# Tuning a helical minibinder against an ArsR family regulator

The starting design is a 92-residue minibinder that lays its second helix across an ArsR family transcriptional regulator from the Rhizobium/Agrobacterium group.

Target sequence: MIDIDASSTLLAAVANPHRLTIVLLLCERELCVTDIYEAIGLDQSAVSQHLRRLRDAGVVKTRKHMQLVFYRCENVAVKSLIDTLKELFPSLEPPRLRNEANIELRATVHGISAVRS

Starting binder: MSRRIRRFLRGFRRDARRNVRQILRRRRHVDRRDIRRIRRLIFSFIDLFIAIIEIEAERGISEEEVERAAELLSIAAIGLLRSLLRREEEEQ

A model of the two together, with the target as the first chain:
């Protein structure tokens, strides 16, 4: 049986091109807000508002470590939806991350492992 | 994404939502709470697909491909809507 209310909340949260792109990124790895806005090309306040909406809907969670806030997608239903969408739309890929070396360094310092589906 | 595609998708979204409302308005025998829940789900489904089309359009798919995708979305949304309505009527 379809849970209409839960499905509506999840779909509404990701039904925006910027928020869908953010979720595509976070399904692959935990990132701080700087990594996200540089990848998307929006200013920090715009990305923060999108992240707030995603967090409020339970799509992403935060973790604080050494004065940085990291976002990750732990929601199994969201990850499953994204996997299905990527199968249906193979060109639906997250944007390229900028400064991959800095992201790798932060991952080492803050104990972040790559999110694997 | 071109200005023409953006205008087309806004118009498509408006028209699709209007069509859904009209279909739901005719189902007077379905509880209004269930009507609102079904409407919210269908609108979110439409919005998700439009978001995907917008991402693809930034990658340069043609206006013809956008229009075809919107046509398929309309068919799928109506199919989903009818399936949900049939389910609610069977549960009465």
């Amino acid at each position: 049986m379809i849970d209409i209310d839960a499905s509506s909340t999840l779909l509404a949260a990701v039904a925006n091109p910027h928020r869908l792109t953010i979720v595509l990124l976070l399904c692959e790895r935990e990132l701080c807000v700087t990594d996200i806005y540089e990848a998307i090309g929006l200013d920090q306040s715009a990305v923060s508002q999108h992240l707030r909406r995603l967090r409020d809907a339970g799509v992403v969670k935060t973790r604080k470590h050494m004065q940085l806030v990291f976002y990750r997608c732990e929601n199994v239903a969201v990850k499953s939806l994204i996997d299905t969408l990527k199968e249906l739309f193979p060109s639906l890929e997250p944007p390229r991350l900028r400064n991959e070396a800095n992201i790798e360094l932060r991952a080492t310092v803050h104990g972040i492992s790559a999110v694997r589906s | 994404m071109s200005r023409r595609i953006r205008r087309f998708l806004r118009g498509f979204r408006r028209d699709a939502r209007r069509n859904v409302r009209q279909i739901l308005r005719r189902r007077r025998h379905v509880d209004r709470r269930d009507i609102r829940r079904i409407r919210r789900l269908i609108f979110s489904f439409i919005d998700l697909f439009i978001a995907i089309i917008e991402i693809e359009a930034e990658r340069g798919i043609s206006e013809e491909e956008v229009e075809r995708a919107a046509e398929l979305l309309s068919i799928a949304a109506i199919g989903l809507l009818r399936s949900l309505l049939r389910r609610e009527e069977e549960e009465q």

One end of that helix meets target I4 and D5, the middle covers a nonpolar patch around target V14 and L85, and the other end reaches the target's F89 to E93 loop. Every structure and outcome here is computed, not measured. Each mutant is built on, and compared with, the best design so far, called the template.

## 1. R37E + L48M

Binder R37 touches target I4 and forms a salt bridge with D5, while binder L48 rests on target V14, A15 and L85. What does R37E + L48M do?

It ranks far lower. M48 adds target L11 and L81, but E37 puts a negative charge beside D5, and repulsion probably outweighs any gain.

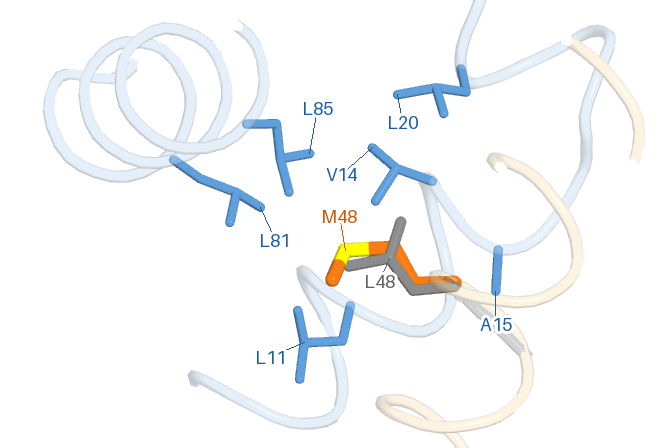
L48M near target L11, V14 and L85, with the old side chain gray, the new one orange and target residues blue. Only one of the repeated predictions is pictured each time, with dashes for its possible hydrogen bonds; some don't hold up in repeat predictions, and the text doesn't count them.

## 2. R37F + R40K

Binder R40 touches target S8 and hydrogen-bonds to T9. How does R37F + R40K, which also replaces the partner of target D5, fare?

The predicted effect is strongly negative, and the binder cannot be placed reliably. Losing the salt bridge may contribute, as may lysine's shorter reach.

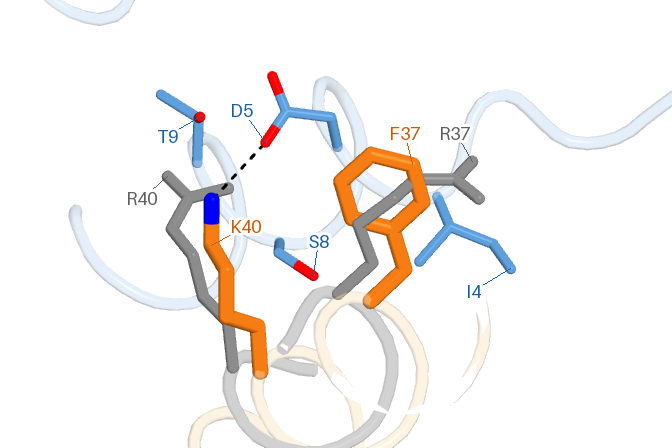
R37F + R40K beside target I4, D5, S8 and T9.

## 3. A69M + R87Q

On the binder's third helix, A69 has no consistent contact and R87 only grazes target M1, I2 and I4. Does A69M + R87Q matter?

It ranks higher and becomes the template. M69 reaches target F89, while Q87 lies against target M1 and I2, hydrogen-bonding to the I2 backbone. Binder L84 also settles on I2 and I4, so recruiting this helix probably explains the gain.

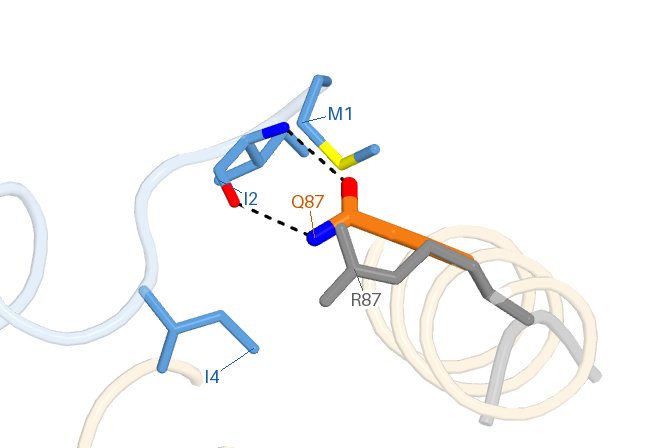
R87Q beside target M1, I2 and I4.

## 4. L41K + E88L

Binder L41 sits among target I4, S7 and L11, and binder E88 also touches I4. What follows from L41K + E88L?

The modelled interaction gets much weaker, with no dependable placement. A charge in leucine's largely nonpolar site is a plausible cause.

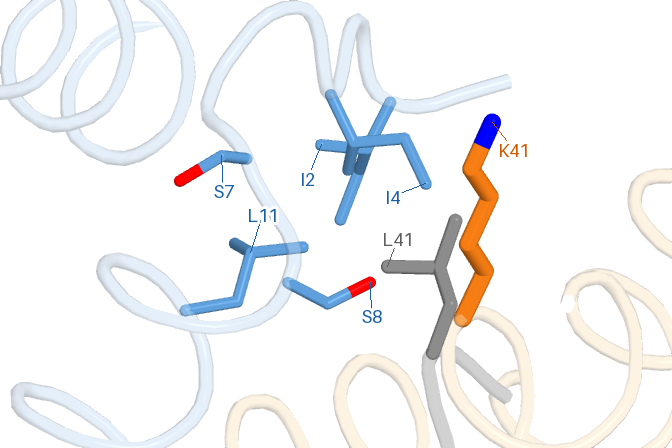
L41K near target I4, S7 and L11.

## 5. L41I + F45Y

What about L41I + F45Y, which reshapes the same leucine and adds a hydroxyl to a ring that skims target L11?

This mutant ranks far lower. I41 keeps leucine's neighbours, Y45 stays peripheral, and binder E88 leaves target I4. These small changes do not explain so large a drop.

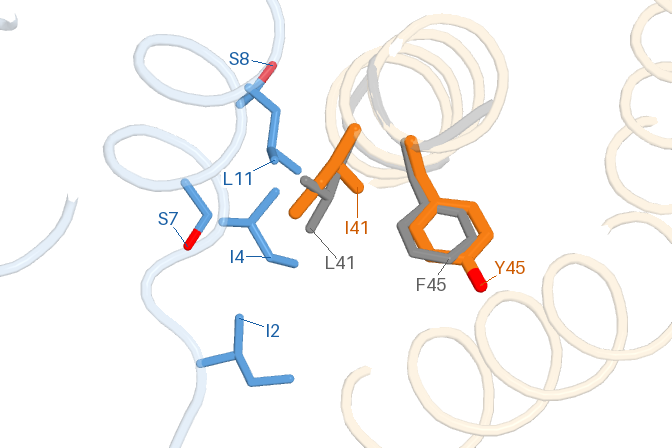
L41I + F45Y near target I4, S7, S8 and L11.

## 6. F45Y + L84M

With binder F45 at the edge of target L11 and binder L84 on target I2 and I4, how does F45Y + L84M compare?

It is predicted to diminish binding sharply. M84 keeps only I4, and binder Q87 loses its hydrogen bond. F45Y is common to this mutant and the previous one, making it suspect, though it is not tested alone.

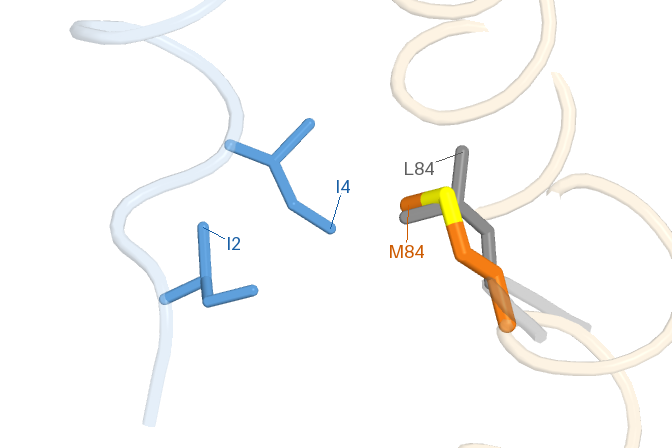
L84M beside target I2 and I4.

## 7. I52A + E56L

Binder I52 contacts target L85 and F89, and binder E56 hydrogen-bonds to target S91. What comes of I52A + E56L?

The pair is predicted to boost binding and is carried into the template. A52 still touches F89, L56 spreads over target F89, S91 and L92, and binder F49 gains target L88. A smaller side chain beside a more hydrophobic one may fit this loop better.

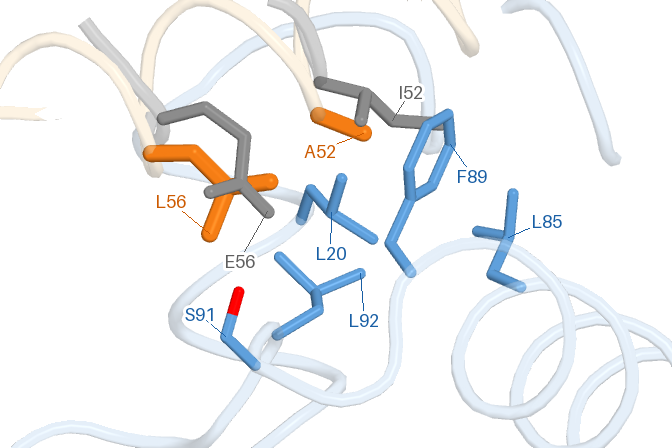
I52A + E56L near target L85, F89, S91 and L92.

## 8. R37H + I38W

Binder R37 pairs with target D5, while its neighbour I38 brushes target I4. Where does R37H + I38W land?

It ranks lower. Neither new ring makes much contact, the salt bridge disappears, and binder L84 leaves target I2 and I4. Histidine, shorter and mostly neutral, is probably a poor substitute for arginine.

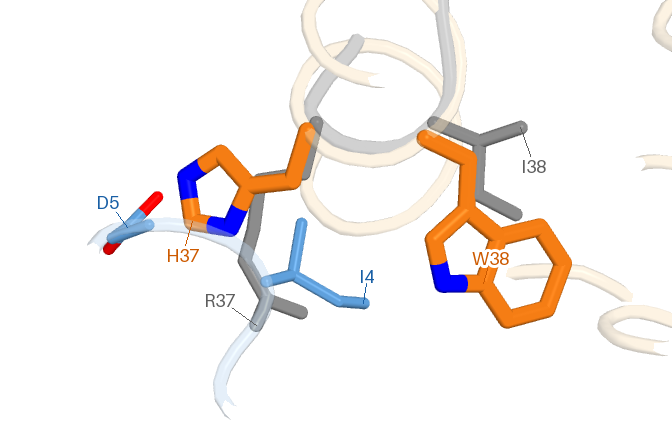
R37H + I38W beside target I4 and D5.

## 9. L48F + L56E

Binder L48 now touches target V14, A15, L20, L81 and L85, and binder L56 covers the target's F89 loop. What does L48F + L56E change?

The ranking is about the same, and the template stays. F48 adds target L11, while E56 hydrogen-bonds to target S91 and the L92 backbone. Both sites seem tolerant, although opposing effects could cancel.

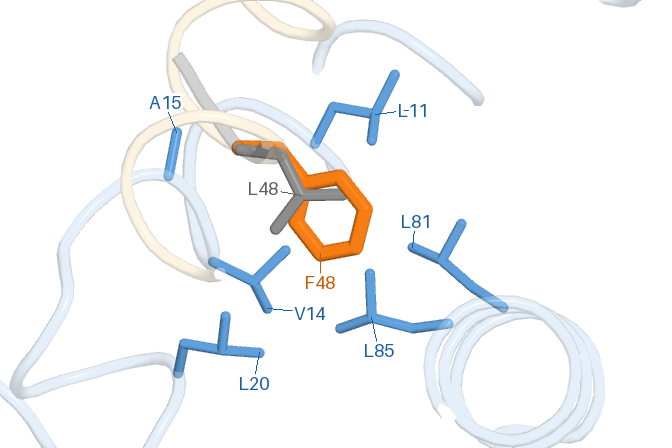
L48F among target L11, V14, A15, L20, L81 and L85.

## 10. S44A + Q87R

Binder S44 meets target L11, and binder Q87 holds target M1 and I2. How does S44A + Q87R perform?

The predicted effect is roughly neutral. A44 adds target A12, while R87 makes only glancing contact. Either the changes offset each other or glutamine is not essential here.

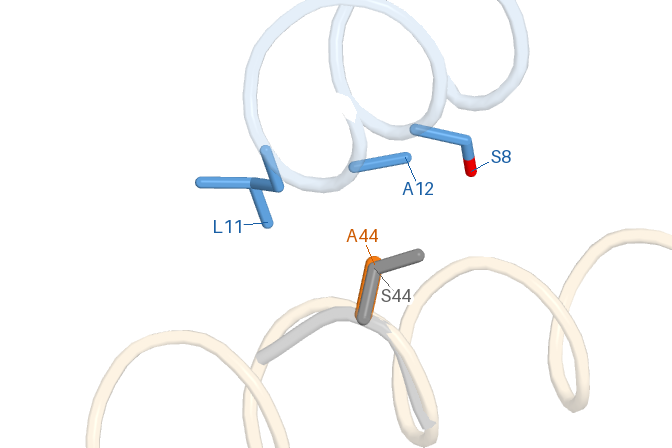
S44A near target S8, L11 and A12.

## 11. L41V + S44L

Binder L41 and S44 share target L11. What if L41V + S44L shrinks one and enlarges the other?

The modelled interaction is essentially unchanged. V41 lets go of L11, but L44 covers it along with target S8 and A12, suggesting that adjacent helical turns can compensate for each other.

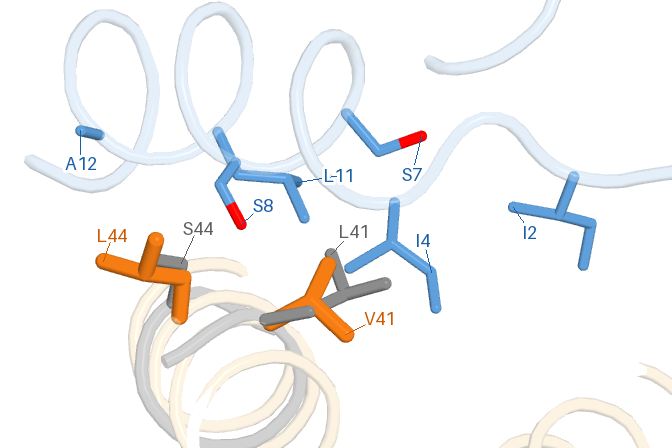
L41V + S44L near target I4, S8, L11 and A12.

## 12. D47W + A51V

Binder D47 hardly reaches target A15, and binder A51 nestles against target N16 and P17. What is the effect of D47W + A51V?

The mutant ranks far lower, and its position on the target is uncertain. The added bulk may keep the helix from lying close.

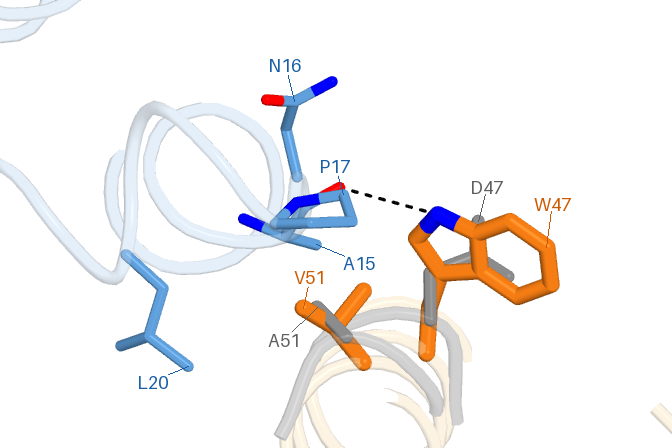
D47W + A51V near target A15, N16, P17 and L20.

## 13. I38A + L48W

How does the binder respond to I38A + L48W, which trims a marginal contact with target I4 and replaces the leucine in the central patch?

Its ranking hardly moves. A38 stays marginal, and W48 gains target L11 while losing L20. The patch apparently accepts large nonpolar side chains without rewarding them.

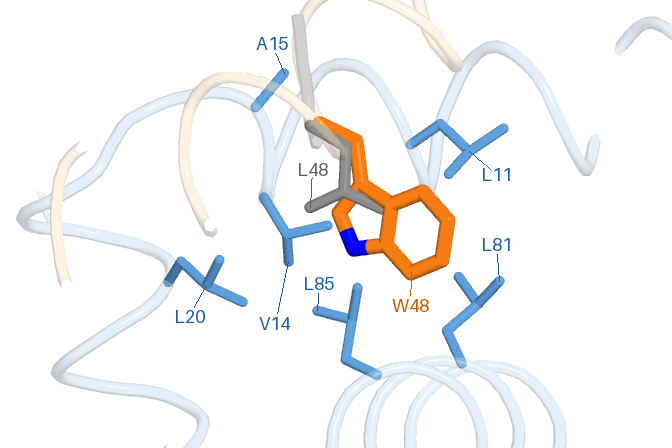
L48W among target L11, V14, L20, L81 and L85.

## 14. A51V + L56Y

Binder A51 faces target N16 and P17, and binder L56 faces target F89, S91 and L92. What happens with A51V + L56Y?

The predicted effect is negative. V51 adds target A15 and L20, and Y56 trades target L92 for P90. Binder E54 and I55 both lose target P17, so valine may be crowding its neighbours, though tyrosine could also contribute.

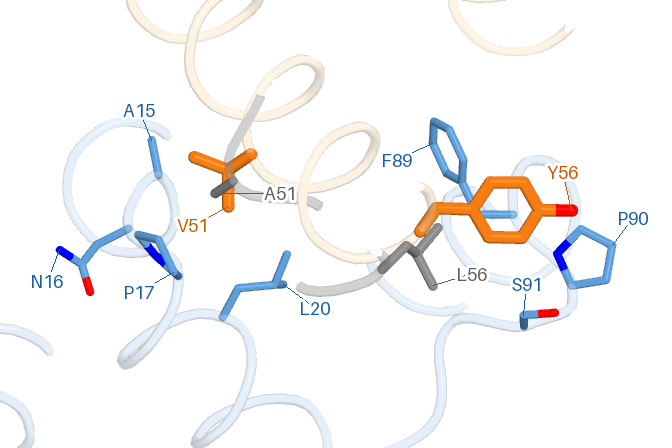
A51V + L56Y near target N16, P17, F89 and P90.

## 15. L48K + L72I

Binder L48 occupies the central patch, and binder L72 leans on target L88. How does L48K + L72I turn out?

The modelled interaction becomes far weaker, and no trustworthy arrangement emerges. The likely reason is the cost of burying lysine's charge among nonpolar residues.

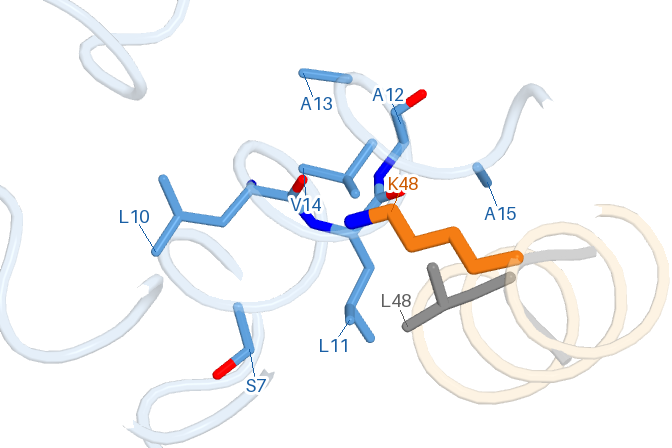
L48K, overlaid on the template's pose, near target L11, V14 and A15.

## 16. R37L + L56E

What results when R37L + L56E replaces the arginine paired with target D5 and the leucine on the target's F89 loop?

This pair is predicted to diminish binding greatly. L37 scarcely reaches target I4 or D5, while E56 hydrogen-bonds to the loop's backbone. Since L56E is tolerated in mutant 9, the missing salt bridge is the likelier cause.

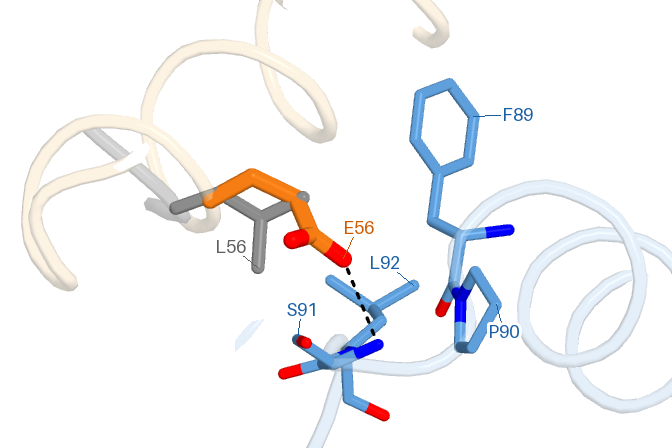
L56E beside target F89, P90, S91 and L92.

## 17. L56R + R59L

Binder R59 hydrogen-bonds to the backbone of target S91 and E93, just past binder L56 on the same loop. Does moving the arginine through L56R + R59L make a difference?

The mutant ranks lower. R56 touches target F89 and S91, but L59 only skims S91. The backbone hydrogen bonds go unreplaced, which may account for the decline.

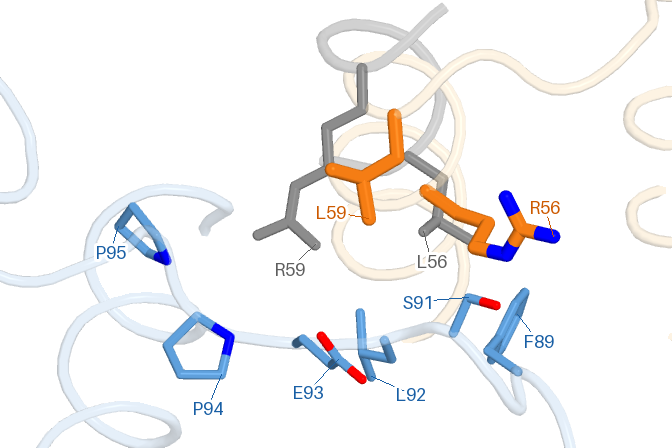
L56R + R59L beside target F89, S91, L92 and E93.

## 18. R40Y + A52K

Binder R40 now only brushes target S8, and binder A52 sits against target F89. What does R40Y + A52K bring?

The predicted effect is strongly negative, leaving the placement unresolved. Position 52 accommodates isoleucine and alanine, so a long, charged lysine may be the difficulty.

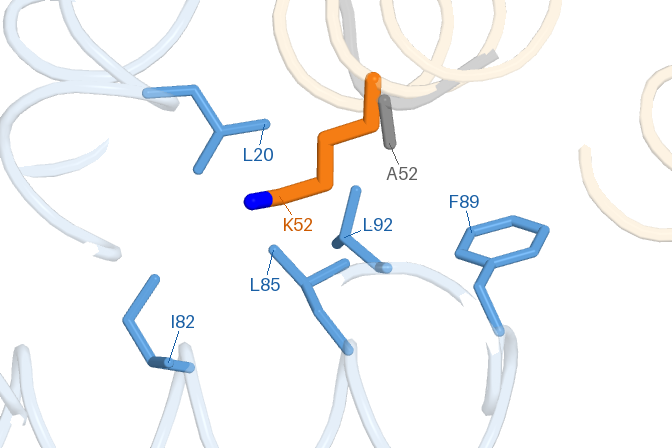
A52K, overlaid on the template's pose, near target L20, L85, F89 and L92.

## 19. L41F + F49A

Binder L41 contacts target I4, S7 and L11, and binder F49 contacts target L88 and F89. Where does L41F + F49A rank?

It comes out about level. F41 keeps leucine's partners and adds a backbone hydrogen bond with target S8, while A49 retains only F89. Gains and losses may balance.

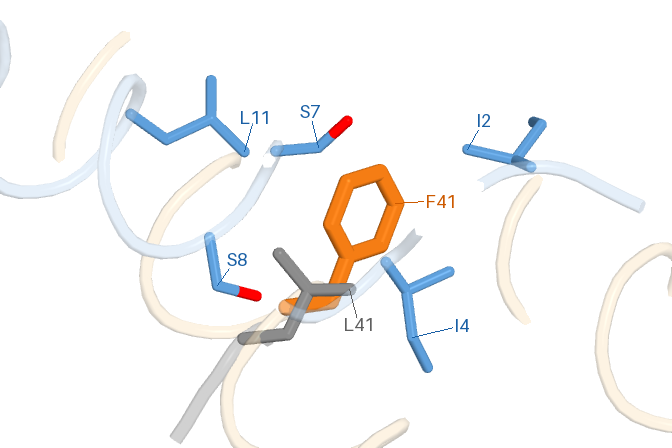
L41F near target I4, S7, S8 and L11.

## The resulting design and what the target wants

The best design is mutant 7, which carries I52A + E56L + A69M + R87Q. It ranks far higher than the start, and its interface is predicted with confidence.

Final binder: MSRRIRRFLRGFRRDARRNVRQILRRRRHVDRRDIRRIRRLIFSFIDLFIAAIEILAERGISEEEVERMAELLSIAAIGLLRSLLRQEEEEQ

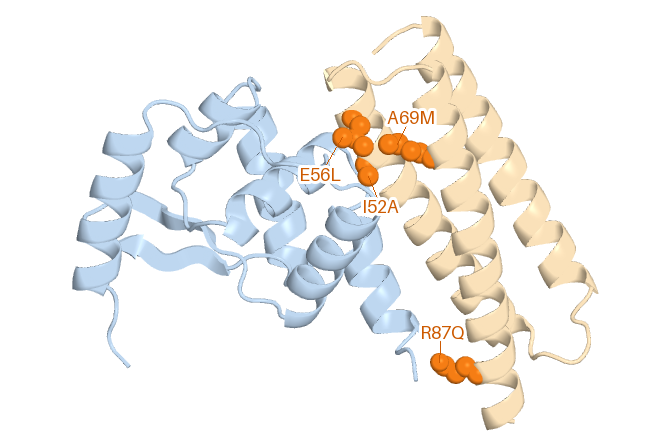
The final complex, with the target pale blue, the binder pale orange and the mutated side chains as orange spheres.

The predictions favor a nonpolar stripe along the binder's second helix with an arginine at each end: R37 for target D5, and R59 for the backbone of target S91 and E93. Between them, binder positions 41 and 48 suit hydrophobic side chains, leucine or even aromatics, while 51 and 52 do well small. Binder I55 and L56 cover target P17 and the F89 loop, although glutamate can also serve at 56. The favored third helix joins in, with M69 on target F89, and L84 and Q87 on the target's N-terminus.

Because the mutations come in pairs, individual warnings are inferences. The predictions argue against replacing binder R37 or R59, putting lysine at 41, 48 or 52, enlarging A51, or placing tyrosine at 45. Extra contacts alone do not ensure stronger predicted binding.